User: The target is Stage III sporulation protein AG from Blautia.

Target sequence: MQSPETEGSGEKQQLERELEELLRQVEGIGEIRVMLTLEEENNSIYASESGGTKVAGVLIAAQGADDLTVVQNIQEAVQALFQVEAHKIKVMKMK

Starting minibinder: SPLFLSPDEIIEVMKKNGIPEEDYKIILFLARRLRLAYEEGNEKRMEKIQKLVKKIFPDISDEILREIFGKVFFNQ

Every structure and binding outcome discussed here is a computed prediction, not a measurement.

What does the swap R45Q do in the first trial?

Advisor: R45, on the binder's third helix, hydrogen bonds to the backbone of target A80 and rests against A80 and Q83. With glutamine, predicted binding is essentially unchanged. Q45 bonds to the backbone of both A80 and L81 and keeps the Q83 contact, but loses the packing against A80, so gain and loss may cancel. The starting sequence remains the working design.

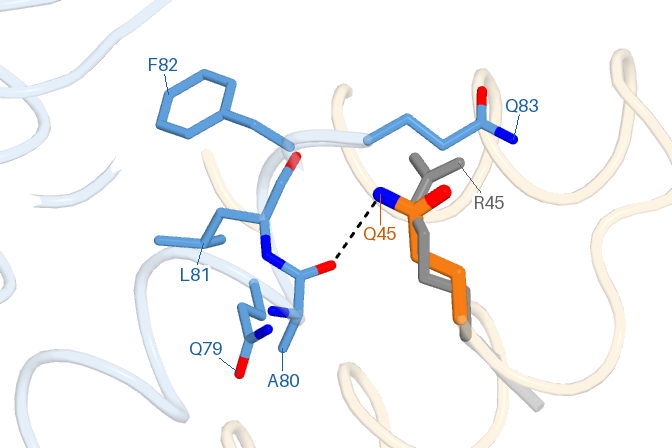
R45Q beside target A80, L81 and Q83, with the old side chain gray, the new one orange and target residues blue. These views use one predicted model apiece and draw its polar contacts as dashes; only those that persist from model to model count as bonds in the text.

User: What about I26Y together with L30F?

Advisor: Both sit on the binder's second helix, where I26 contacts target E21, L22 and Q25, and L30 meets target L22. Predicted binding is much weaker, and the pair is dropped. No reliable bound arrangement emerges. The aromatic rings may crowd the surface around L22, though neither swap can be blamed individually.

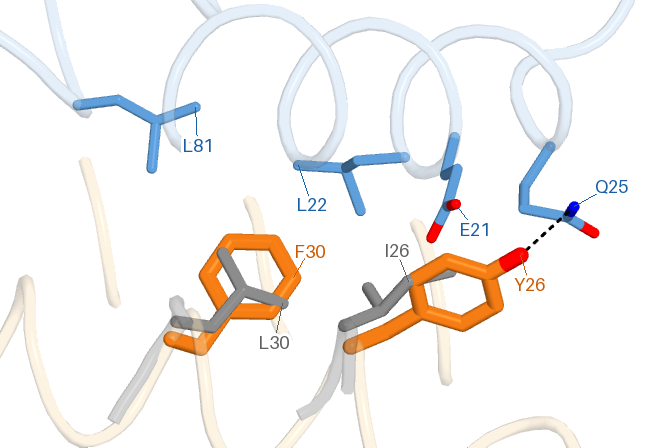
I26Y and L30F with target E21, L22, Q25 and L81.

User: And I26L with R33K?

Advisor: I26 lies against target E21, L22 and Q25. R33, farther along the same helix, contacts target L81 and F82 and hydrogen bonds to the L81 backbone. These swaps are predicted to diminish binding greatly and are not kept. The binder's placement becomes uncertain. Lysine's shorter reach or leucine's different branching could be responsible, conservative as both look.

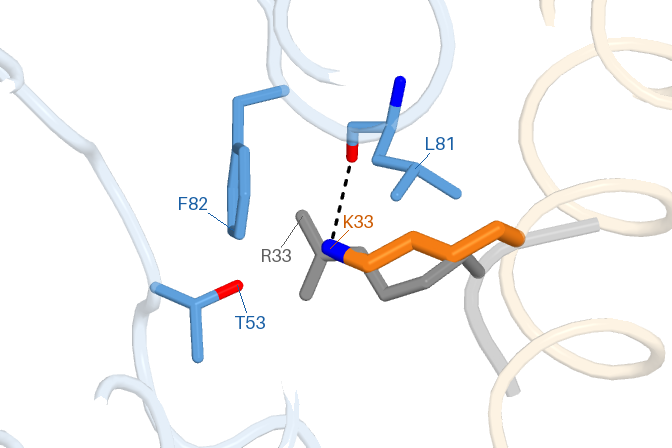
R33K with target T53, L81 and F82.

User: How does K25Y fare?

Advisor: K25, on the binder's second helix, only grazes target E21. Predicted binding is reduced, so lysine stays. The modelled complex is too uncertain to assign contacts to the tyrosine. A bulky ring may suit this polar edge poorly, but that is a guess.

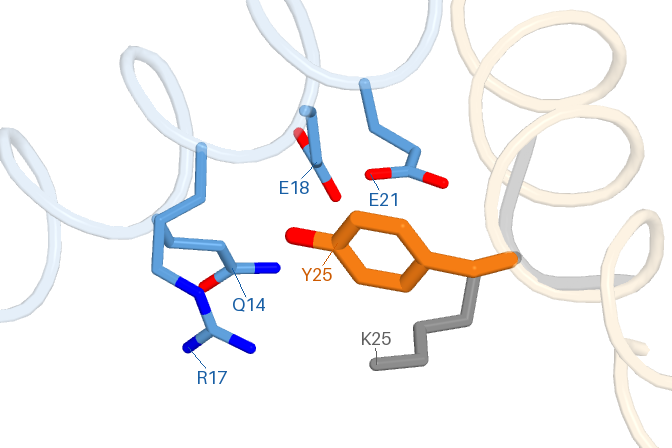
K25Y near target Q14, R17, E18 and E21.

User: What happens with N42Y and L52V?

Advisor: N42, in a binder loop, brushes target Q83, while L52 on the third helix sits against target A77 and L81. The predicted effect is strongly negative, and both swaps are discarded. There is no dependable binding geometry to inspect. The shorter valine might leave a gap in the hydrophobic contact, although the tyrosine could also contribute.

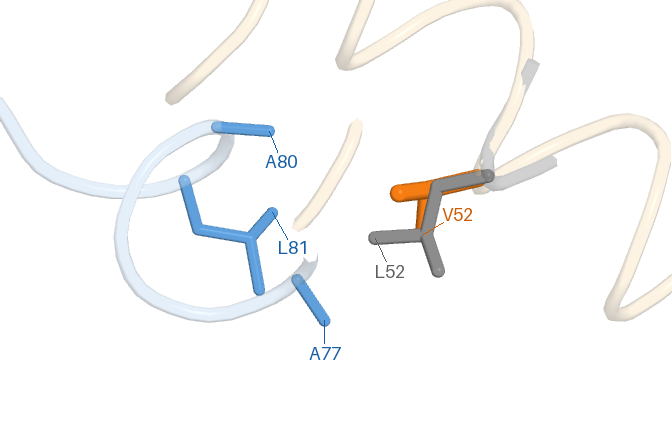
L52V with target A77, A80 and L81.

User: What about I26P with E67R?

Advisor: I26 touches target E21, L22 and Q25, whereas E67, on the binder's fourth helix, has no lasting contact with the target. Predicted binding is greatly improved, and this becomes the working design. P26 rests against L22 and Q25 but no longer E21, and R67 makes no steady contact either. Proline's compact, rigid ring may seat the helix better, or the charge reversal may favor an acidic target from a distance. The trial cannot separate these possibilities.

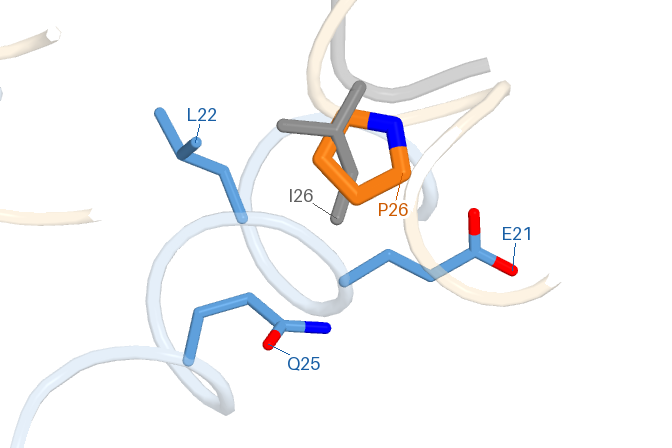
I26P with target E21, L22 and Q25.

User: What does R45Q do on this background?

Advisor: Here R45 hydrogen bonds to the backbone of target A80 and leans on Q83. The swap is predicted to boost binding and joins the working design. Q45 keeps those contacts and adds a hydrogen bond to the target's L81 backbone, a natural partner for an amide. Unlike in the first trial, arginine has no packing against A80 to give up, which may explain the different result.

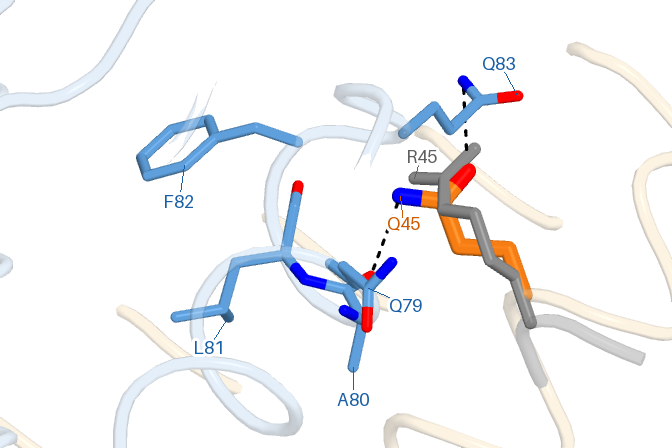
R45Q with the target stretch from Q79 to Q83.

User: And K48Q?

Advisor: K48, on the binder's third helix, lies against target A80. Predicted binding is stronger with glutamine, which is carried forward. Q48 retains the A80 contact and hydrogen bonds to target Q83, while binder N42 loses the bond it had been making to that residue. Q83 may be better held from a helix than from a loop.

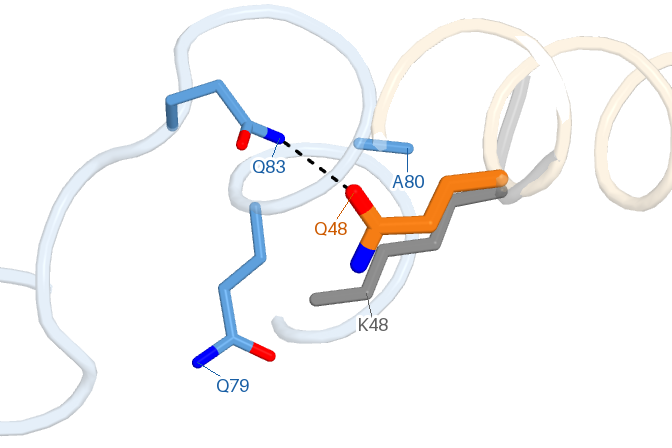
K48Q with target Q79, A80 and Q83.

User: Does P7M make a difference?

Advisor: P7 is on the binder's first helix and has no consistent target contact. Predicted binding is about the same, so proline stays. Methionine also finds no steady partner, which probably explains why the swap matters so little.

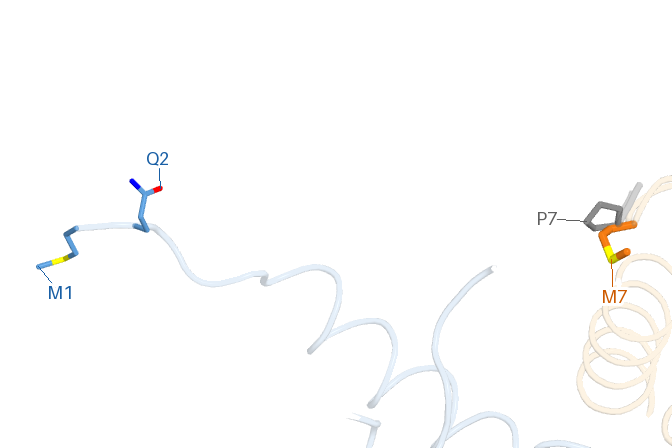
P7M with target M1 and Q2.

User: How about E22S with Q45E?

Advisor: Binder E22, on the second helix, lightly touches target Q25. Q45 bonds to the backbone of target A80 and L81 and contacts Q83. Predicted binding is sharply reduced, and the working design stands. S22 keeps the faint contact, while E45 still meets Q83 but loses the backbone bonds. Charged glutamate cannot donate hydrogen bonds to carbonyl oxygens as glutamine can, a plausible cause, though Q45E is not tested alone.

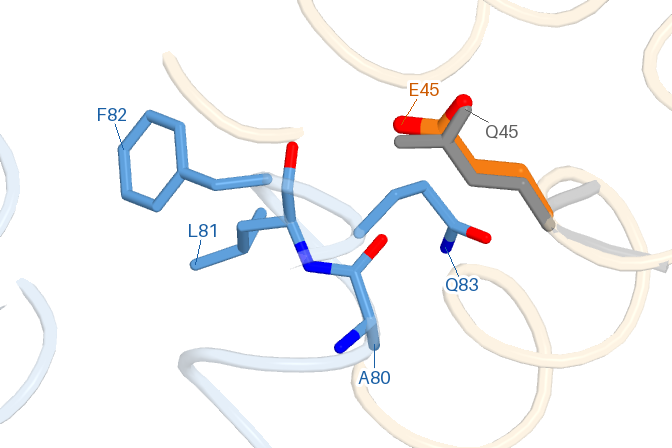
Q45E with target A80, L81, F82 and Q83.

User: What does R33H do?

Advisor: R33 lies across target L81 and F82 and hydrogen bonds to the L81 backbone. The predicted effect is negative, so arginine is retained. H33 still touches both residues but lacks the hydrogen bond, probably because its ring cannot reach as far as arginine's tip.

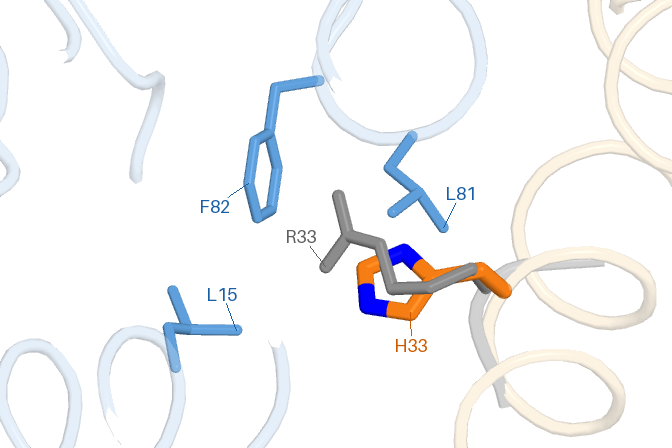
R33H with target L15, L81 and F82.

User: And L30F paired with R32Q?

Advisor: On the binder's second helix, L30 contacts target L22 and R32 forms a salt bridge with target E18. Predicted binding is far weaker, and neither swap is adopted. The binder cannot be placed with confidence. Glutamine lacks the charge for the salt bridge, and phenylalanine may be too bulky beside L22. L30F also appears in an earlier unfavorable pair, which is suggestive but does not isolate it.

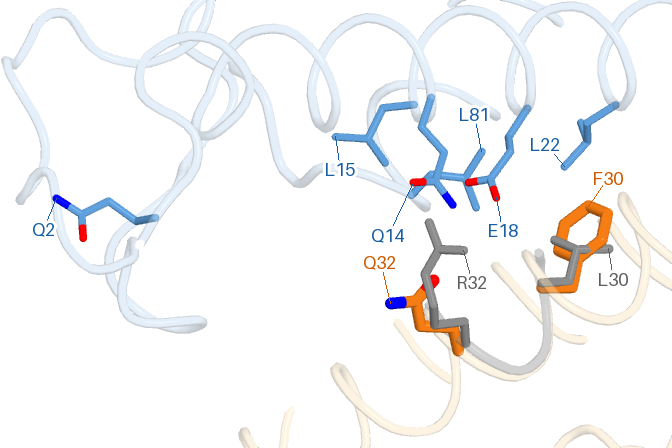
L30F and R32Q with target L15, E18, L22 and L81.

User: What happens with R33F?

Advisor: This replaces the arginine that contacts target L81 and F82 and bonds to the L81 backbone. It is predicted to diminish binding and is set aside. F33 packs against target L15, L81 and F82, and binder F29 gains contact with target L19, but the backbone bond is gone. The extra hydrophobic contact apparently does not make up for losing that bond or the positive charge.

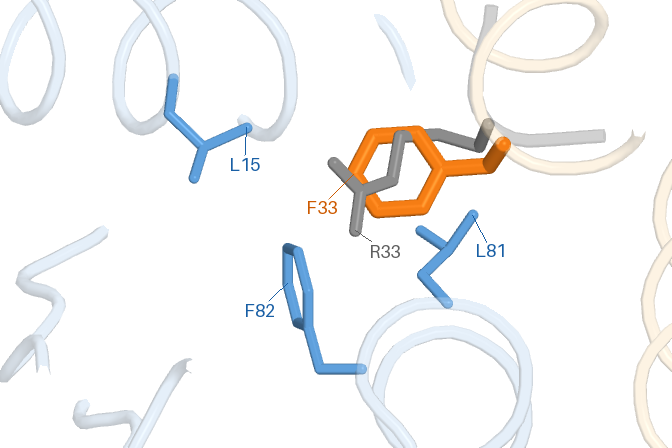
R33F beside target L15, L81 and F82.

User: And R33N?

Advisor: The same arginine contacts with target L81 and F82 are at stake. Predicted binding is reduced, so R33 stays. N33 touches only L81, without the hydrogen bond. Asparagine can donate such bonds but is probably too short here, suggesting that reach matters as well as polarity.

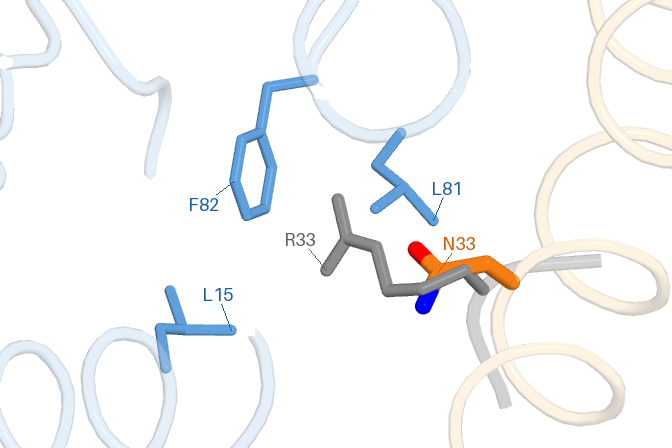
R33N near target L15, L81 and F82.

User: What is the effect of K25N?

Advisor: Binder K25 makes only glancing contact with target E21. Predicted binding is effectively unchanged, and the swap is not taken up. N25 settles more closely against E21, but this peripheral contact seems to contribute little.

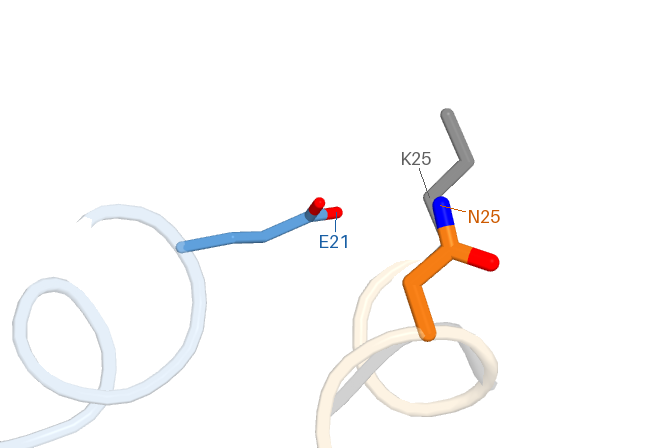
K25N with target E21.

User: How about K25R with L28I?

Advisor: K25 skims target E21, and L28, also on the binder's second helix, has no regular target contact. The predicted effect is neutral, leaving the working design as it is. R25 packs against E21 and forms a salt bridge with it, but also approaches the positively charged target R17, so attraction and repulsion may offset each other. I28 gains no steady contact.

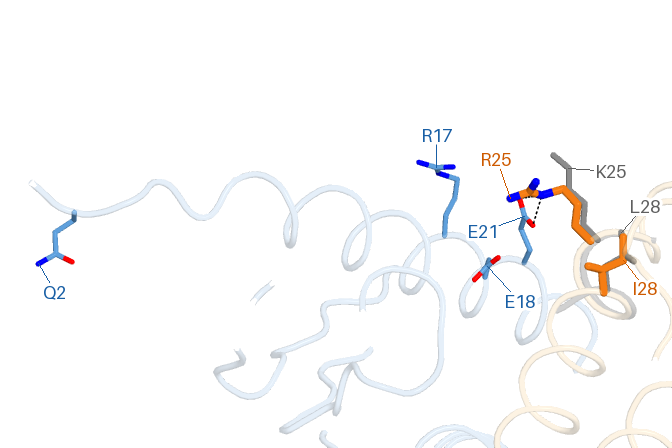
K25R and L28I with target R17, E18 and E21.

User: What does F29H do?

Advisor: F29, on the binder's second helix, nestles among target E18, L22 and L81. Predicted binding is much weaker, so phenylalanine stays. H29 keeps the E18 contact and hydrogen bonds to target E21, but loses both leucines. Binder K25 and R33 gain salt bridges to E21 and E18 respectively, while R33 loses its bond to the L81 backbone. The new polar contacts seem a poor substitute for a hydrophobic anchor and that bond.

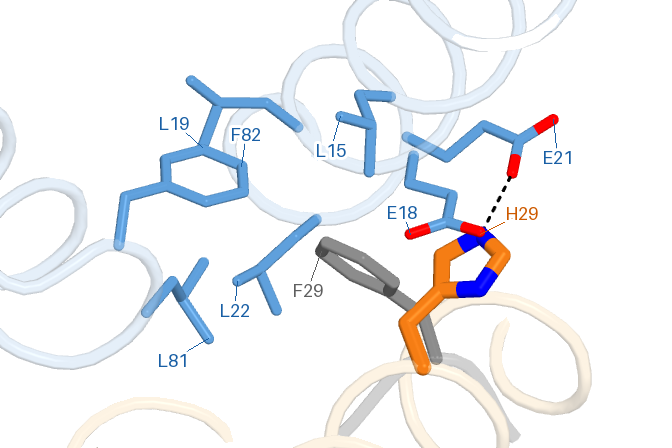
F29H with target E18, E21, L22 and L81.

User: And Q48N?

Advisor: Binder Q48 rests on target A80 and hydrogen bonds to Q83. Predicted binding is reduced, and glutamine is kept. N48 still contacts A80 but loses the bond, probably because the same amide sits on a side chain one carbon shorter.

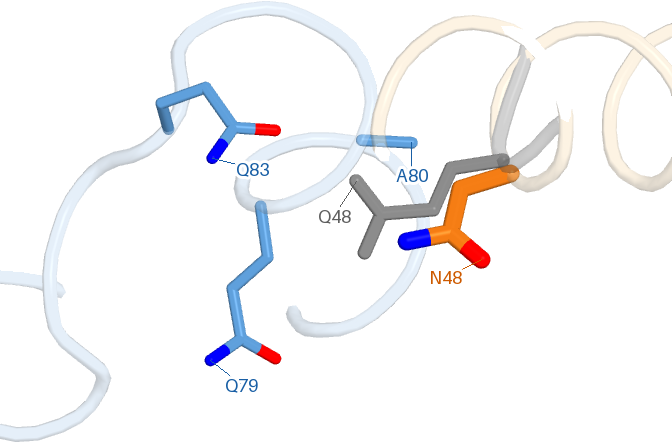
Q48N with target Q79, A80 and Q83.

User: Which design is best overall?

Advisor: It is the working design carrying I26P, R45Q, K48Q and E67R. Its predicted binding is much stronger than that of the starting sequence, and its interface is modelled with confidence.

Final sequence: SPLFLSPDEIIEVMKKNGIPEEDYKPILFLARRLRLAYEEGNEKQMEQIQKLVKKIFPDISDEILRRIFGKVFFNQ

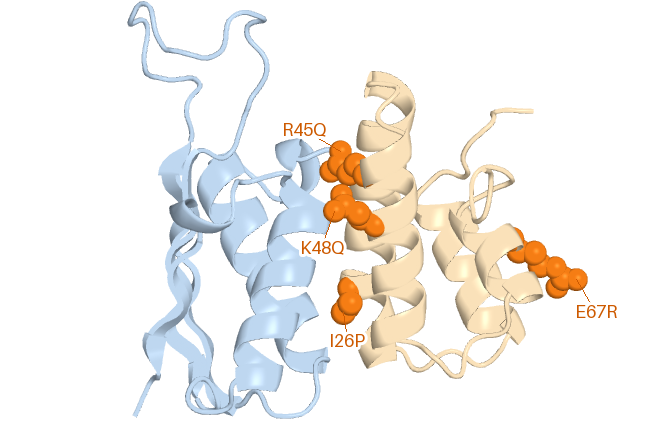
The whole final complex, with the target pale blue, the binder pale orange and side chains that differ from the start as orange spheres.

User: What does this target want from a binder?

Advisor: The predictions favor a hydrophobic center supplied by the binder's second and third helices. F29 spans target L22 and L81, L30 and I56 also meet L22, I49 covers A80, and L52 contacts A77 and L81. Compact P26 fits beside target L22 and Q25, though its benefit cannot be separated from that of R67.

Around this center, they favor hydrogen bond donors of suitable length: arginine at binder position 33 for the target's L81 backbone, glutamine at 45 for the A80 and L81 backbone, and glutamine at 48 for Q83. Binder R32 and K55 pair with target E18 and E76 respectively, although neither is tested alone. Position 25 tolerates the nonaromatic polar residues tried, with no predicted gain.

The predictions argue against histidine at 29, tyrosine at 25, replacing R33 and shortening Q48. With less certainty, because the swaps come in pairs, they also disfavor aromatic bulk at 26 and 30, valine at 52 and a negative charge at 45.